Substitutions in a nanobody against a Spiroplasma Impact domain protein

The target is an Impact N-terminal domain-containing protein from Spiroplasma, possibly just one domain of it. The site spans several strands and nearby helices and loops.

Target sequence: MNQLTTSDVISNTLIIKKSKFICFIQKVTSEQAAKDFIATYQANDATHNCYAYIIGKNTDIIRKYDDGEPTNTAGKPIWEVLKANNLTNIVCLVIRYYGGIKLGAGGLIRAYANSVRDCLKLTPLEPYFEEITLEVTCDISKNKTIKDGLFHYFNITSYQTTFNDSLVTFTFNLRRENKTDFINYCEVNKISYTIF

Starting nanobody: EVQLLESGGGEVQPGGSLRLSCAASGFTFSGSSMSWYRQAPGKQREWVSHIFPRGFTTYAESVKGRFTISRDNAKNTLYLQMSSLRAEDTAVYYCARDQPTGKPMKLVWGQGTLVTVKP

Residues are numbered sequentially along each chain, not by an antibody scheme. However plausible they seem, all structures and binding effects here are computed, not measured. Each variant is made from the best design so far and compared with it.

Does the S33R, S35T variant represent an improvement in predicted binding?

Result: No, a regression. These CDR1 substitutions add a long cation and a methyl group. Neither the start nor the variant can be placed reliably on the target, so contacts offer no explanation.

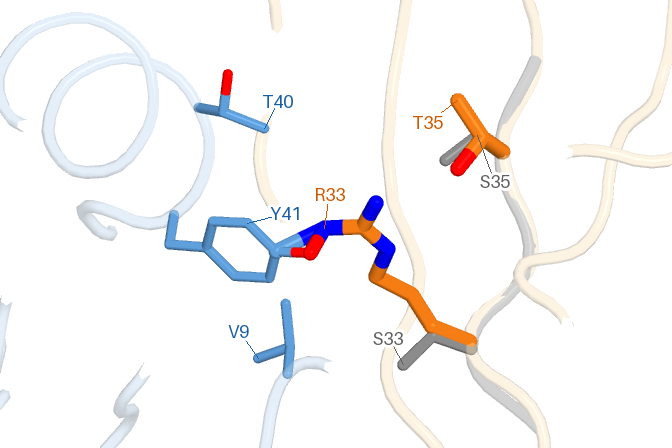
S33R and S35T near target V9, T40 and Y41, with the old binder laid onto the new pose; old side chains are gray, new ones orange and target residues blue. Only one of the repeated predictions is pictured each time, with dashes for its possible hydrogen bonds; the text counts only contacts that most of the models share.

Is it correct to say that P104Q outperforms the start in modelled binding?

Result: Correct; it does. The binder now takes a defined pose, with Q104 in CDR3 lying against target Y98. That contact may help, as may freeing the backbone from proline's ring. P104Q is carried forward.

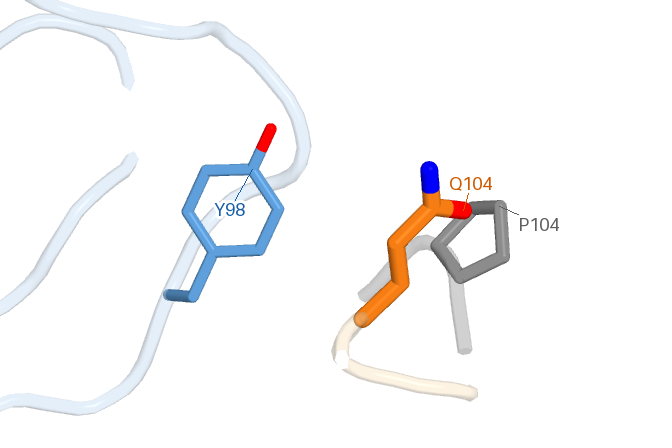
P104Q beside target Y98.

True or false: relative to the best design so far, D98E with M105Y would favor predicted binding?

Result: True. In CDR3, E98 keeps the aspartate's salt bridge to target K20 and its contact with target Y97. Y105, like methionine, touches target Y97 and pairs backbones with target Y98, but it also rests against target D45 and hydrogen-bonds to its backbone. Elsewhere, binder F52, P53 and Q104 gain contacts with target Y97, D45 and G100, respectively. Either substitution could be responsible, and both are kept.

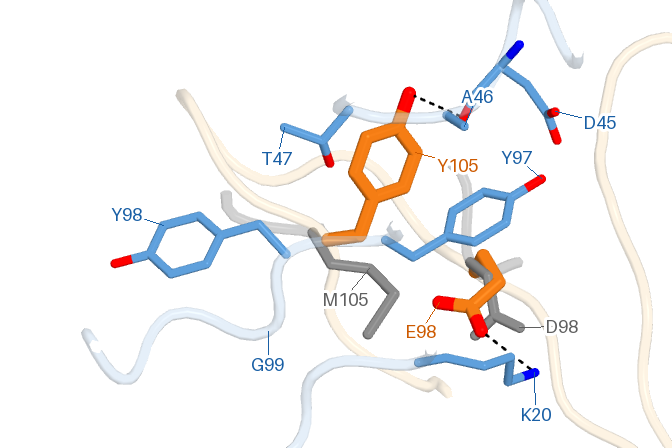
D98E and M105Y with target K20, D45, Y97 and Y98.

Say we put S32F into the binder. Gain, loss, or no real change in predicted binding?

Result: A large loss. This CDR1 serine only grazes target D45, yet with phenylalanine the pose becomes uncertain. There may be too little room for a ring.

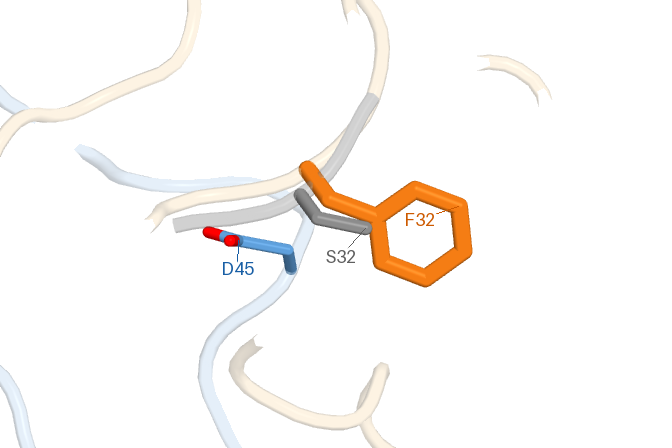
S32F near target D45.

Does the Y105W variant represent an improvement in computed binding?

Result: No, a large regression. Tryptophan keeps the packing and backbone pairing, and adds packing and a hydrogen bond with target T47, but loses the hydrogen bond to the target's D45 backbone. Tyrosine's hydroxyl or smaller ring apparently matters more than the added contacts.

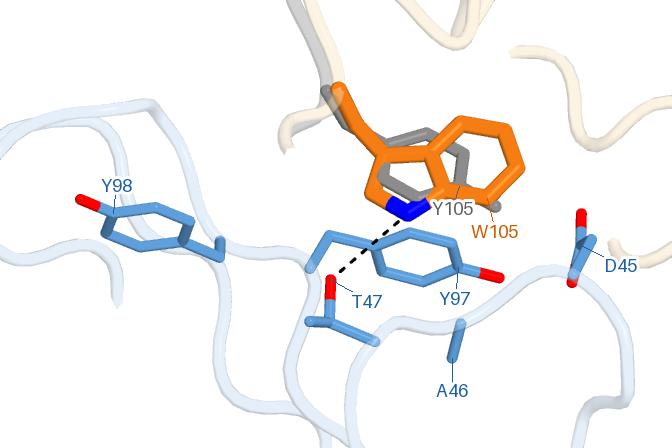
Y105W among target D45, T47, Y97 and Y98.

Is it correct to expect G31R with R54E to outperform the best design so far?

Result: Incorrect; predicted binding is far worse. Before, G31 in CDR1 brushes target D45, and R54 in CDR2 hydrogen-bonds to the backbone of target A39 and T40. Afterward, no dependable pose emerges. Glutamate's side chain cannot donate such bonds, though the bulky new arginine may also be at fault.

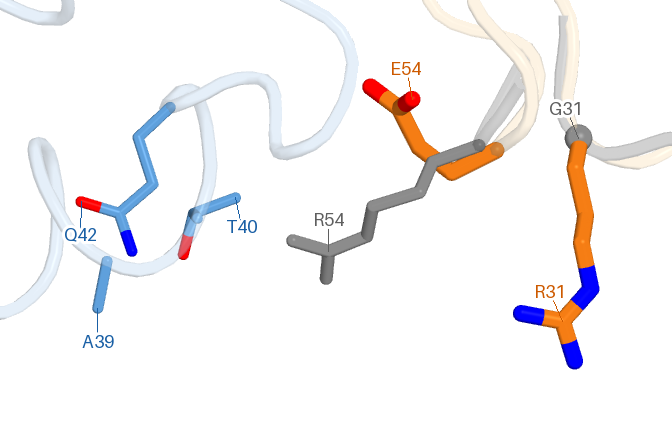
G31R and R54E laid onto the earlier design's pose, with target A39, T40 and Q42.

True or false: H50W with T58G would favor modelled binding?

Result: False; the pair strongly disfavors it. In CDR2, H50 hydrogen-bonds to target K20 and sits against target I22 and Y97, while T58 meets target F24. The variant has no clear placement. Tryptophan may crowd one spot while glycine leaves a gap at the other.

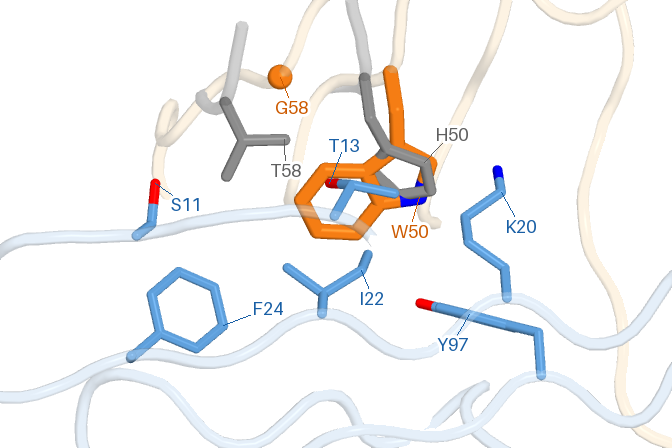
H50W and T58G with target K20, I22, F24 and Y97.

Say we introduce E98Q. Is the prediction a gain, a loss, or no real change?

Result: A loss. Glutamine still leans on target Y97, but the salt bridge to target K20 disappears. New contacts from binder T58 to target I22 and binder Y105 to target A46 do not compensate. Since the two side chains are similar in size, charge is the likely reason.

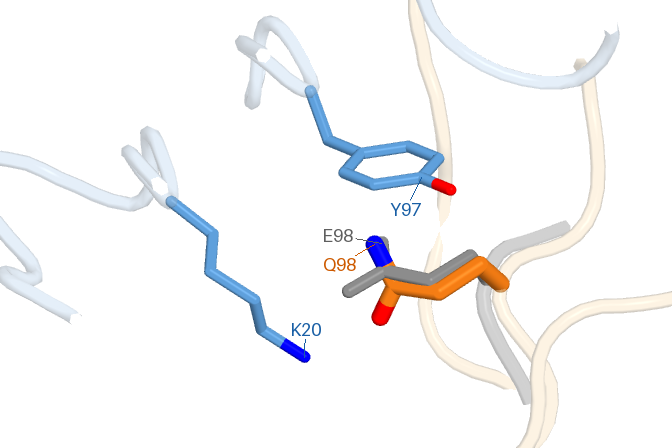
E98Q beside target K20 and Y97.

Is the F52R variant an improvement in predicted binding?

Result: No, a severe regression. F52 in CDR2 nestles among target I22, F24, A43, I95 and Y97, and with arginine the pose is unresolved. This hydrophobic patch probably offers little to repay the cost of burying a charge.

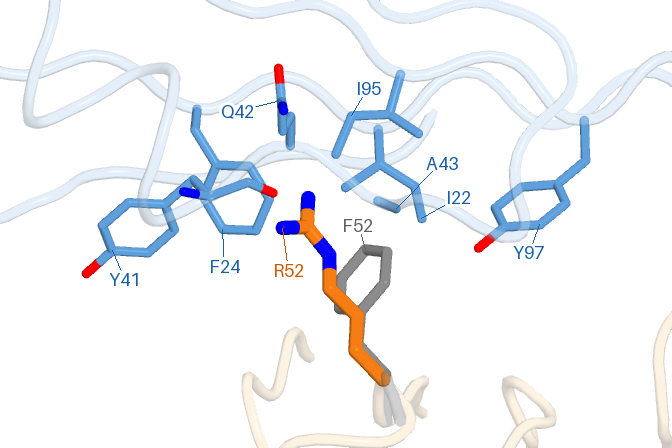
F52R laid onto the earlier design's pose, among target I22, F24, A43, I95 and Y97.

Is it correct to say that F52I with P53T outperforms the best design so far in computed binding?

Result: Incorrect; it falls far short. The ring on the hydrophobic patch and the proline against target D45 are both replaced, and no reliable pose remains. Isoleucine is hydrophobic but may cover the patch poorly, or losing proline may reshape CDR2.

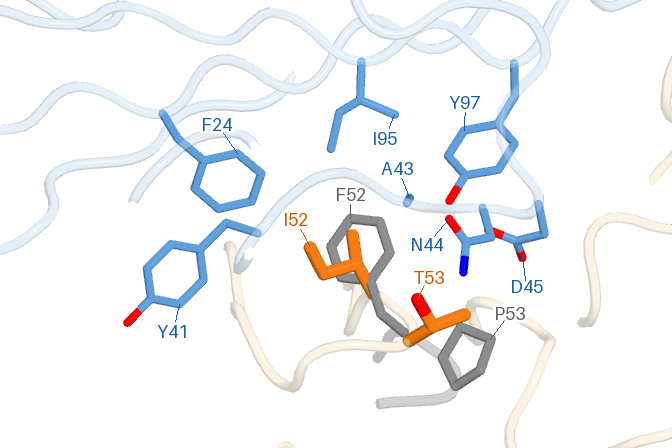
F52I and P53T with target F24, A43, D45, I95 and Y97.

True or false: E98V with Y105H would favor predicted binding?

Result: False; it suffers greatly. Valine cannot form a salt bridge with target K20, and histidine is probably too short to bond to the target's D45 backbone as tyrosine does. The variant's own contacts are uncertain.

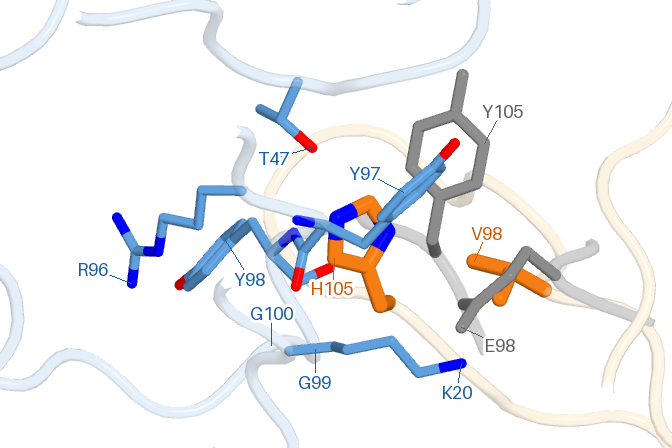
E98V and Y105H laid onto the earlier design's pose, with target K20, T47, Y97 and Y98.

Say we make E98D and Y105R. Gain, loss, or no real change in modelled binding?

Result: A large loss. The binder no longer settles convincingly on the target. Aspartate reaches target K20 in an earlier design, so suspicion falls on replacing the ring against target Y97 with flexible arginine, although this pair cannot prove it.

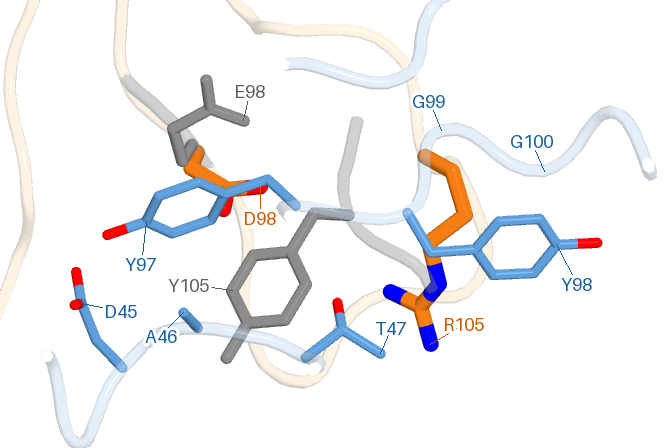
E98D and Y105R laid onto the earlier design's pose, with target D45, Y97 and Y98.

Does the G31S variant represent an improvement in expected binding?

Result: No; it is about the same. Glycine and serine both just skim target D45, suggesting that this peripheral position tolerates a small side chain. Glycine stays.

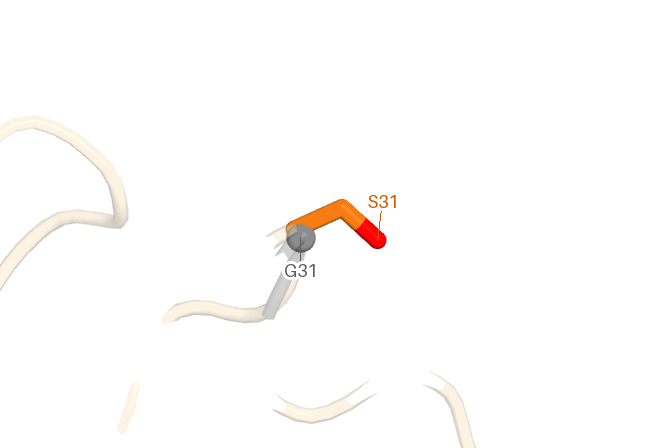
G31S, with no target residue close enough to be drawn.

Is it correct to say that F56I with K106S outperforms the best design so far in predicted binding?

Result: Correct, and by a wide margin. In CDR2, I56 keeps phenylalanine's contacts with target T40 and Y41 and adds target F24. In CDR3, K106 hardly touches target G99, and S106 has no lasting contact. Branched isoleucine may fit better between helix and strand, but removing lysine could also contribute. Both substitutions are carried forward.

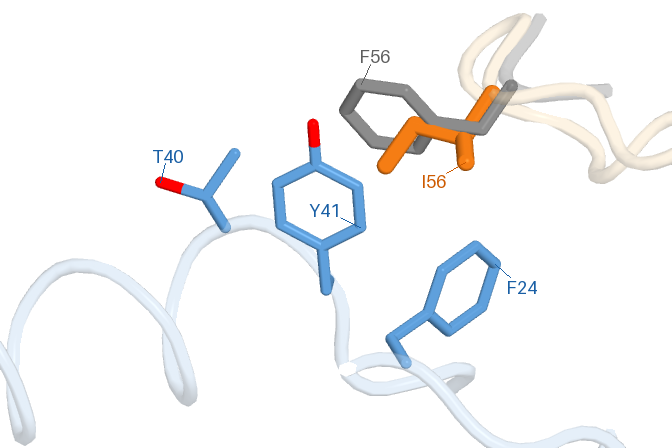
F56I with target F24, T40 and Y41.

True or false: E98D with Y105E would favor computed binding?

Result: False; the pair disfavors it sharply. Binder Y105 now lies against target D45, A46 and Y97, whereas the variant lacks a trustworthy pose. Glutamate removes the ring and may repel target D45, while the shorter acid facing target K20 could add to the cost.

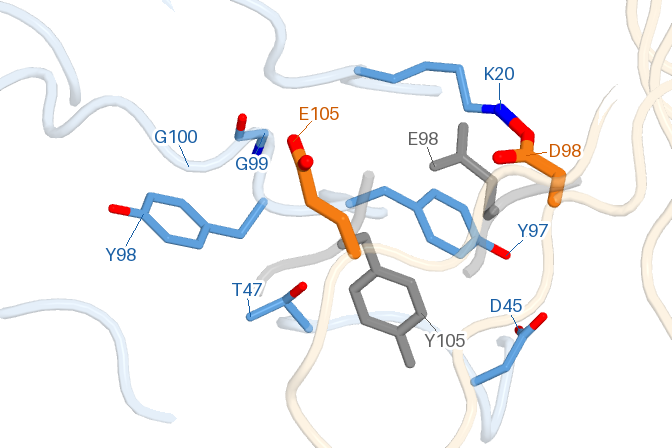
E98D and Y105E with target K20, D45, Y97 and Y98.

Say we make T58G alone. Is the prediction a gain, a loss, or no real change?

Result: A large loss. In the best design so far, binder T58 hydrogen-bonds to target S11 and touches target F24. Glycine has no side chain for either job and may loosen the backbone, and the pose becomes doubtful.

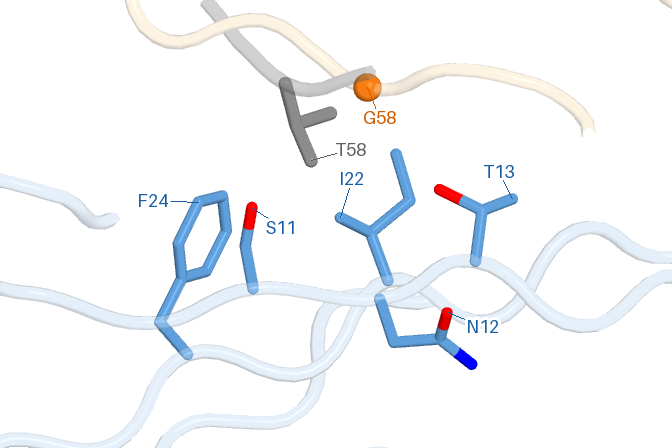
T58G near target S11, T13, I22 and F24.

Does the S33D variant represent an improvement in modelled binding?

Result: No, a steep regression. Binder S33 hydrogen-bonds to target D45 through both backbone and side chain, and also to target Y97. With aspartate there is no clear pose, plausibly because a hydroxyl donor gives way to an acid facing another acid.

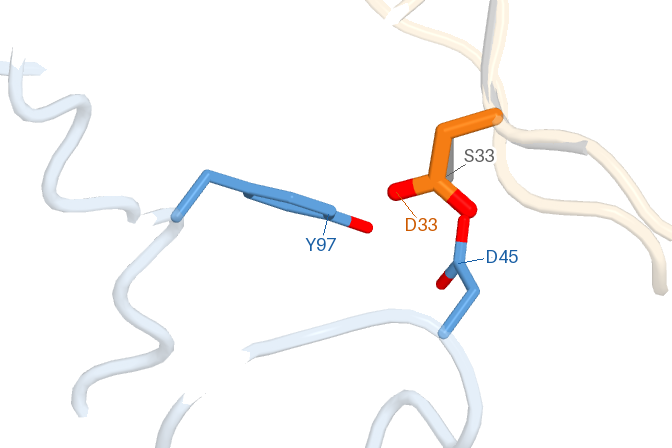
S33D laid onto the earlier design's pose, beside target D45 and Y97.

Is it correct to expect S32K with I56F to outperform the best design so far?

Result: Incorrect; predicted binding is much worse. Binder K32, like serine, only grazes target D45, and F56 gives up target F24. Binder P53 and E61 lose target D45 and L122, respectively, binder T58 switches its hydrogen bond from target S11 to T13, and binder W47 gains target K20. The interface seems to shift, but neither substitution can be blamed alone.

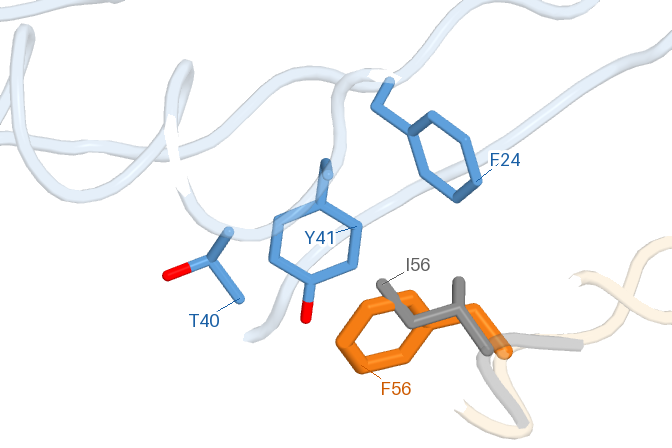
I56F with target F24, T40 and Y41.

The best design overall carries F56I, D98E, P104Q, M105Y and K106S. It has a confidently modelled interface and is predicted to bind far better than the start.

Final sequence: EVQLLESGGGEVQPGGSLRLSCAASGFTFSGSSMSWYRQAPGKQREWVSHIFPRGITTYAESVKGRFTISRDNAKNTLYLQMSSLRAEDTAVYYCAREQPTGKQYSLVWGQGTLVTVKP

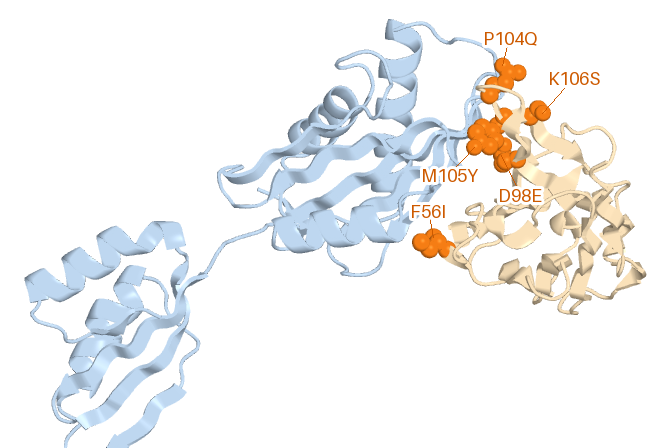
The whole final complex, with the target pale blue, the binder pale orange and side chains that differ from the start as orange spheres.

What, then, does this target want from a binder? The predictions favor hydrophobic cover from CDR2: phenylalanine at 52 on the patch around target I22, F24 and I95, and isoleucine at 56, tested alongside serine at 106, against target F24, T40 and Y41. Threonine at binder 58 supplies both packing and a hydrogen bond.

They also favor an acid at binder 98 facing target K20, which binder S35, Y37 and H50 surround with hydrogen bonds. Around target D45 and Y97, they favor hydroxyl groups, with serine at binder 33 and tyrosine at 105. Next door, glutamine is preferred to proline at binder 104, beside target Y98.

The predictions argue against a positive charge on the hydrophobic patch, acids facing target D45, neutralizing binder 98, stripping the side chain from 58, and oversized rings at 32 or 105. Fit and matched polar partners appear to count for more than added bulk.